Biochemist: The surface this nanobody covers mixes acidic strands and loops with exposed hydrophobic side chains. It belongs to a DUF3846 domain-containing protein from unclassified Caudoviricetes.

Target: MTNRLAVLLRTDGTLDQIDLGKTDRQALDALYSAIGCSAVDMIAIAPNLHLWVDDEALLDQDFTVDDEGRVTASAAVPNRYAGAIVTAVTQSILGQELYGNVVFTAGADEEGNTMGLRSDFVGTLEGWVAKIQPLLDDEEG

Starting binder: QVQLVESGGGLVQPGRSLRLSCAASGYNIGLYKMAWYRQAPGKQRELVASIGYSGRAKYADSVKGRFTISRDNGKNTVYLQMNSLKPEDTAVYYCNVLGSDYWGQGTQVTVSS

A model of the two together, with the target as the first chain:
Amino acid sequence: MTNRLAVLLRTDGTLDQIDLGKTDRQALDALYSAIGCSAVDMIAIAPNLHLWVDDEALLDQDFTVDDEGRVTASAAVPNRYAGAIVTAVTQSILGQELYGNVVFTAGADEEGNTMGLRSDFVGTLEGWVAKIQPLLDDEEG
Amino acid sequence: QVQLVESGGGLVQPGRSLRLSCAASGYNIGLYKMAWYRQAPGKQRELVASIGYSGRAKYADSVKGRFTISRDNGKNTVYLQMNSLKPEDTAVYYCNVLGSDYWGQGTQVTVSS
Repeated sequence: MTNRLAVLLRTDGTLDQIDLGKTDRQALDALYSAIGCSAVDMIAIAPNLHLWVDDEALLDQDFTVDDEGRVTASAAVPNRYAGAIVTAVTQSILGQELYGNVVFTAGADEEGNTMGLRSDFVGTLEGWVAKIQPLLDDEEG
Repeated sequence: QVQLVESGGGLVQPGRSLRLSCAASGYNIGLYKMAWYRQAPGKQRELVASIGYSGRAKYADSVKGRFTISRDNGKNTVYLQMNSLKPEDTAVYYCNVLGSDYWGQGTQVTVSS
């Protein structure tokens, strides 16, 4: 039985359902474990759809800026599936990548507590990833 | 049509303060990490401060305790409060979408007695 449903989206497009548990501590531990980090941040991409990311996935040591402002990324692995979903949902196009594994949750309740996703939304995410995958394969090809 | 416009630079004496603003248009800054960089003559452009999606700030060691980055997503604006300015802070200051090629044109800050 899932207390609060969330969905992990890995950089390779694989999805896993995770349980945030009942308490804030349980939710934080689940996010740390799923994303693989020790500090998280949250992006509100829609009123009932939040995206949790590694707060330290984009730091100054991860890239170099030259005298003309050109940026060379270092070792960070972009999450192109998450980027495409966020672009589609927000209709916003910028050059800042999302990095690492990410977790989708619903929005917050009246008391500010993170809510779990509805179970039917898992299929929606699976469908979106399935549509995105061939587009990313074509770009690499 | 993404634009970042810096303002608030100027010539000030050591020990004084300045507040820089970066007004964004064409996108919602709430979706992105934002940064201030600076570049002094003959030096590489360096990160001064960055601010996360929910407002967590990070600073270069040389400015910790003196500079404060903040964001007002409702006004689509990022700020840099610069206190206790030193001649070493003299540079062109640039607003940036962190890790990207989106930059403002820069605003000059000169600290001289």

Structural biologist: Every structure and binding effect here is computed, not measured. Numbering is sequential along each chain, not by an antibody scheme.

Biochemist: The binder's Tyr32 hydrogen-bonds to target Ser92, Lys33 salt-bridges target Asp55, and Leu98 touches target Leu58. With phenylalanine in place of Tyr32 and glutamate in place of both others, how would it fare?

Structural biologist: Likely far worse than the start, our incumbent. No reliable pose emerges. New negative charges near Asp55 may be repelled, but no replacement can be blamed individually.

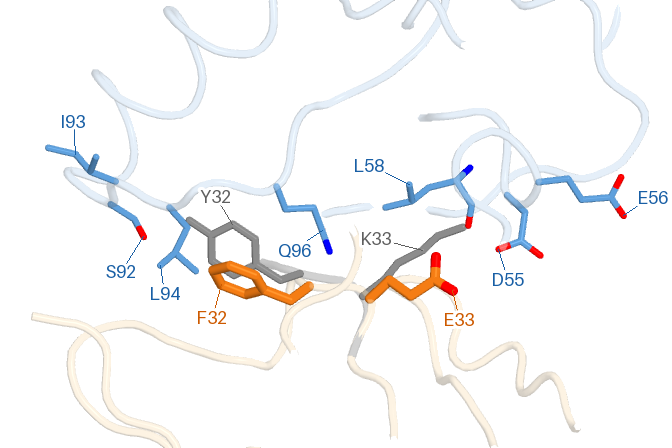
Phe32 and Glu33 overlaid on the earlier pose near target Asp55 and Ser92, with old side chains gray, new ones orange and target residues blue. Dashes in these pictures mark polar contacts in a single prediction; the discussion ignores those that don't recur across predictions.

Biochemist: Imagine methionine in place of Leu31, which touches target Thr90, and histidine in place of Leu98, whose backbone bonds to target Gln96. How would affinity compare?

Structural biologist: Predicted affinity is lower. The binder docks differently, with Met31 against target Leu28 and Trp52, and His98 bonded to target Asp41. The pair presumably suits the original site less well.

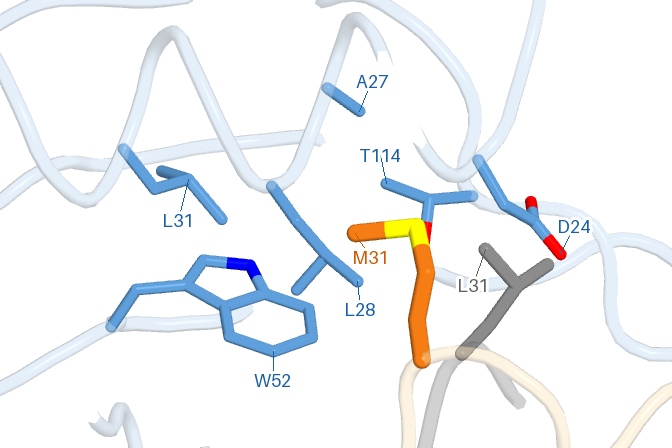
Met31 near target Leu28 and Trp52, with the old binder overlaid on the new pose.

Biochemist: In CDR2, Ser54 hydrogen-bonds to target Asp41. Does arginine in its place make the binder stick better?

Structural biologist: No, predicted binding stays roughly level, so serine remains. Arg54 salt-bridges Asp41, but binder Lys33 loses its bridge to target Asp55, perhaps cancelling the gain.

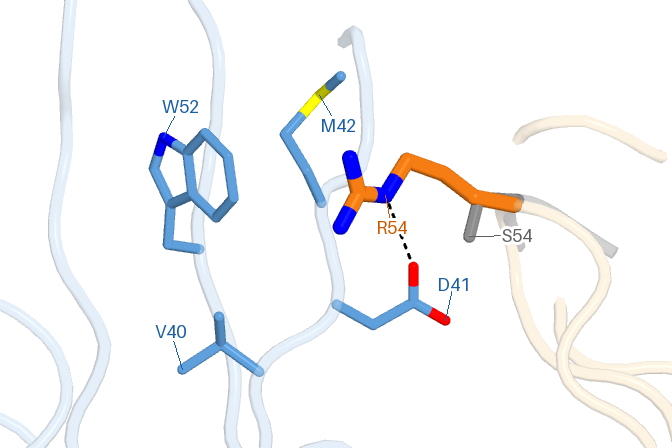
Arginine in place of Ser54, near target Asp41 and Met42.

Biochemist: Gly99 in CDR3 grazes target Phe63 and Val71. With serine in its place, is binding tighter or looser?

Structural biologist: Much looser, by prediction, with no dependable pose. There may be no room for a side chain, or the loop may need glycine's backbone freedom.

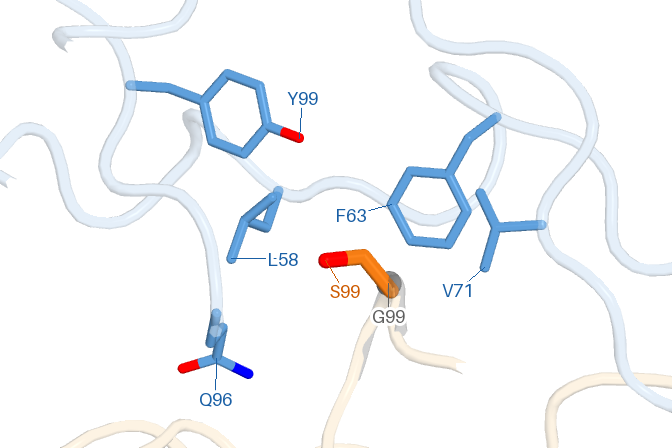
Serine in place of Gly99, near target Phe63 and Val71.

Biochemist: Were the binder to carry asparagine in place of Tyr102, which rests on target Leu94 and Gly95, how would it fare?

Structural biologist: Likely far worse. Its placement is uncertain, but a short polar amide probably cannot cover that loop as a ring does.

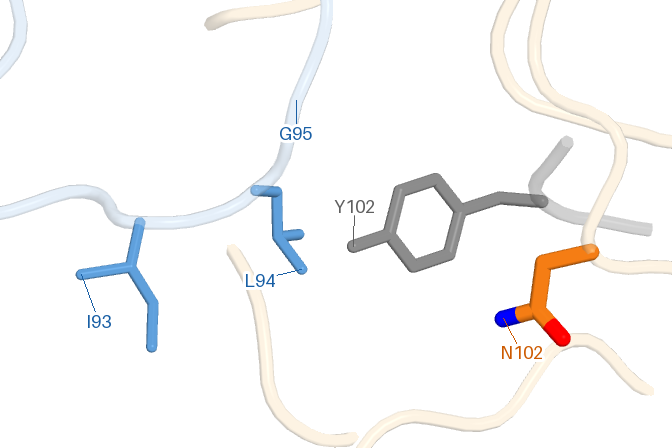
Asparagine in place of Tyr102, near target Leu94 and Gly95.

Biochemist: Ser100 also lies against target Gly95. How would affinity compare with asparagine in its place?

Structural biologist: Computed affinity falls. Asn100 makes no lasting contact, binder Lys33 loses its salt bridge, and binder Tyr37 leaves target Val65. The larger residue may nudge the whole interface.

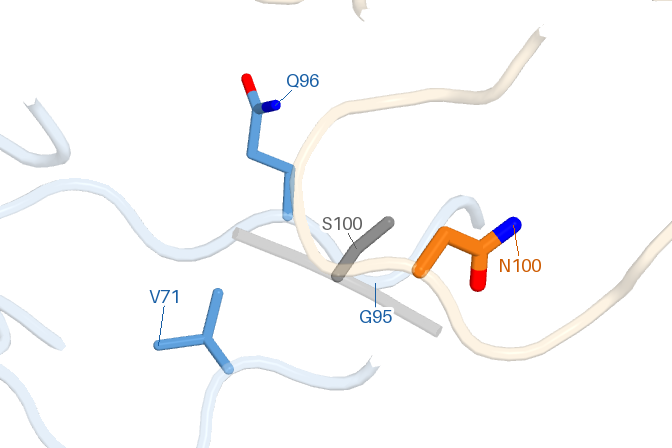
Asparagine in place of Ser100, near target Val71 and Gly95.

Biochemist: Does methionine in place of Ser100, at that same contact, improve binding?

Structural biologist: No, it is predicted to worsen it, and no clear pose emerges. Since polar and greasy replacements both lose, size may be the constraint.

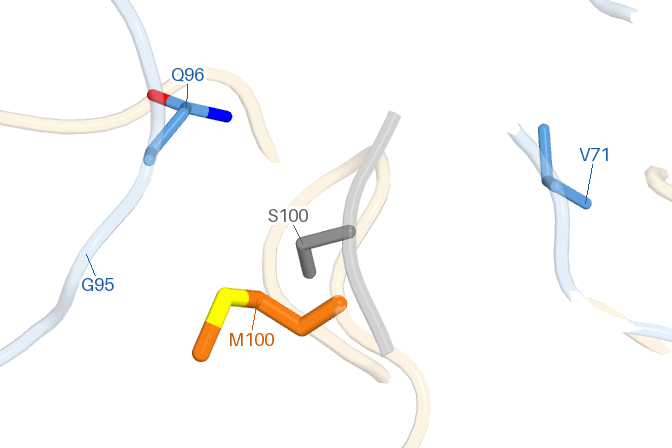
Methionine in place of Ser100, near target Gly95 and Gln96.

Biochemist: Tyr53 in CDR2 lies across target Asp41, Ile43 and Val53. Does lysine in its place tighten or loosen binding?

Structural biologist: Modelled binding is far looser, without a trustworthy pose. Lysine could complement the aspartate, but the two hydrophobic neighbours probably favor a broad ring.

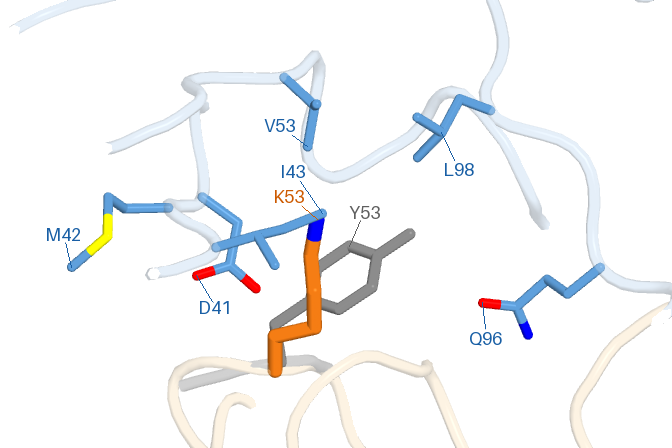
Lys53 overlaid on the earlier pose near target Asp41, Ile43 and Val53.

Biochemist: How would the binder fare with tyrosine in place of Gly52, which just brushes target Asp41?

Structural biologist: Likely far worse than the incumbent. No pose is convincing, though crowding by the ring is a plausible cause.

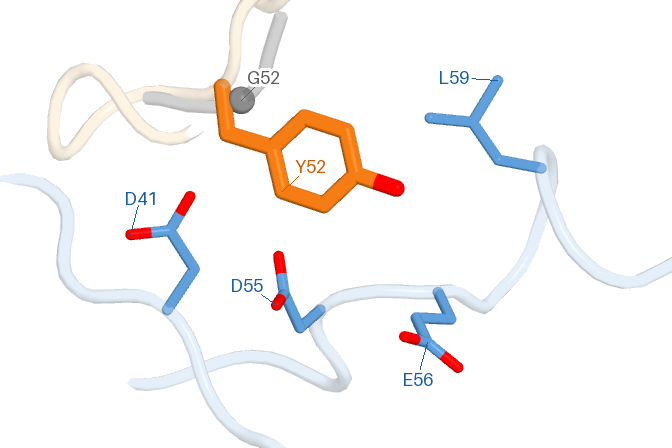
Tyrosine in place of Gly52, near target Asp41 and Asp55.

Biochemist: Imagine phenylalanine in place of Tyr53 and lysine in place of Ser54, both contacting target Asp41, plus arginine in place of Ser100, beside target Gly95. What happens to affinity?

Structural biologist: It is predicted to drop sharply, leaving the docking unresolved. Bulk at position 100 is again suspect, but this variant cannot separate the three.

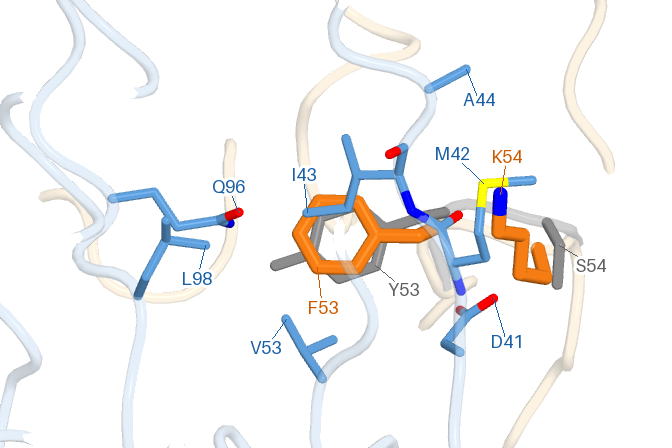
Phe53 and Lys54 overlaid on the earlier pose near target Asp41 and Ile43.

Biochemist: Ser100 and Tyr102 both meet target Gly95. Does the binder stick better with glutamine and glycine in their respective places?

Structural biologist: No, expected binding is worse. With no settled pose, I can only infer that added bulk, the missing ring, or both are responsible.

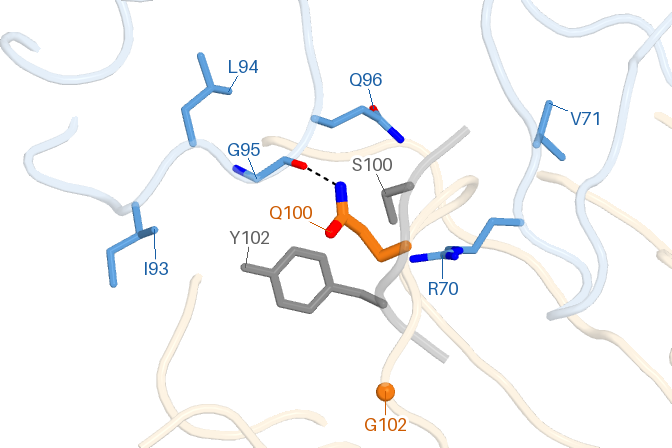
Gln100 and Gly102 near target Val71, Leu94 and Gly95.

Biochemist: Take serine in place of Tyr32, which contacts target Ser92, Leu94 and Gln96, and asparagine in place of Asp101, which bonds to target Val71's backbone. Tighter or looser?

Structural biologist: Tighter, by prediction, making this the incumbent. Ser32 touches Gln96, Asn101 keeps the backbone bond, and binder Tyr27 gains contact with target Gly95. Shedding negative charge may suit this acidic target, or serine may let CDR1 settle; neither is isolated.

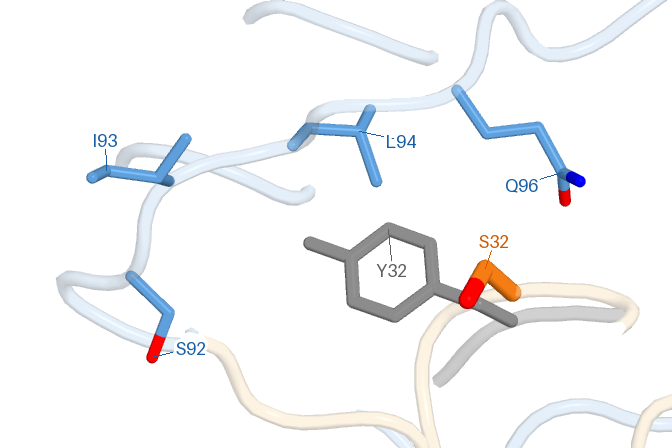
Serine in place of Tyr32, near target Ser92 and Gln96.

Biochemist: How would that design fare with arginine in place of Lys58, which scarcely reaches target Glu56 and Leu59?

Structural biologist: Likely better, so it becomes the incumbent. Arg58 in CDR2 salt-bridges target Asp55 and Glu56 and leans on Leu59. Its broad guanidinium group probably reaches acids that lysine misses.

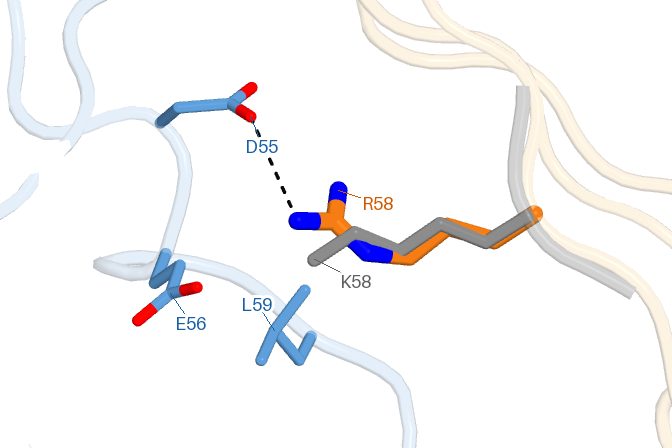
Arginine in place of Lys58, near target Asp55, Glu56 and Leu59.

Biochemist: In CDR1, Tyr27 contacts target Ile93 and Gly95, while Asn28 and Gly30 skim target Ser92 and Ile43, respectively. Imagine proline in place of Asn28 and serine in place of the other two. How would affinity compare?

Structural biologist: Predicted affinity is higher, and all three carry forward. Ser27 bonds to Ile93's backbone, Pro28 sits against Ser92, and Ser30 hardly engages. Elsewhere, binder Leu98 regains contact with target Leu58, while binder Arg58 loses its bridge to Glu56. Proline may steady the loop, though credit is uncertain.

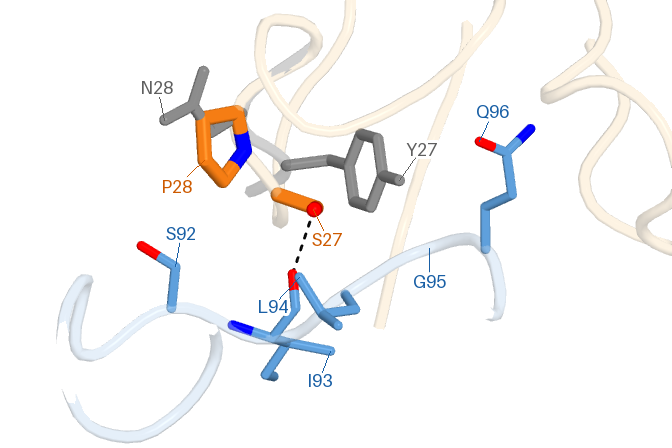
Ser27 and Pro28 near target Ser92 and Ile93.

Biochemist: With glycine in place of Pro28, which touches target Ser92, is binding tighter or looser?

Structural biologist: Far looser in the prediction, so proline stays. Gly28 holds no consistent contact. Asparagine also made little contact there, so added flexibility probably contributes to so large a loss.

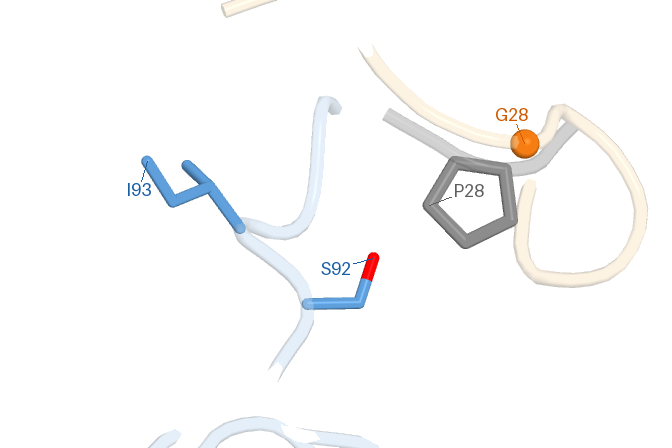
Glycine in place of Pro28, near target Ser92 and Ile93.

Biochemist: Which design comes out best?

Structural biologist: The one carrying Ser27, Pro28, Ser30, Ser32, Arg58 and Asn101. It is predicted to bind far better than the start, with moderate confidence in its interface.

Final binder: QVQLVESGGGLVQPGRSLRLSCAASGSPISLSKMAWYRQAPGKQRELVASIGYSGRARYADSVKGRFTISRDNGKNTVYLQMNSLKPEDTAVYYCNVLGSNYWGQGTQVTVSS

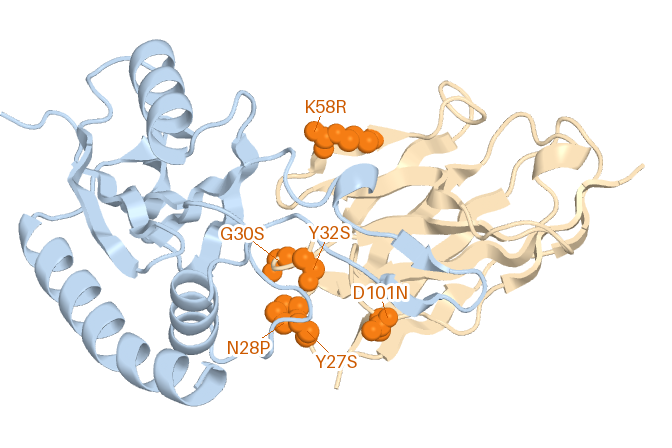
The final complex, with the target pale blue, the binder pale orange and changed side chains as orange spheres.

Biochemist: What does this target want from a binder?

Structural biologist: The predictions favor a CDR2 with aromatic Tyr53 over target Ile43 and Val53, a hydrogen-bond donor at 54 for target Asp41, and Arg56 and Arg58 facing target Asp55. In CDR3, they favor hydrophobic Leu98 against target Leu58 and Phe63, neutral Asn101 bonding to target Val71, and Tyr102 over target Gly95. Framework Tyr37 and Trp103, never varied, cover target Val65. CDR1 does best with rigid Pro28, alongside serines whose separate contributions are unknown. The predictions argue against enlarging binder Gly52, Gly99 or Ser100, removing the rings at 53 or 102, loosening position 28 and, less certainly, putting acids at 33 and 98.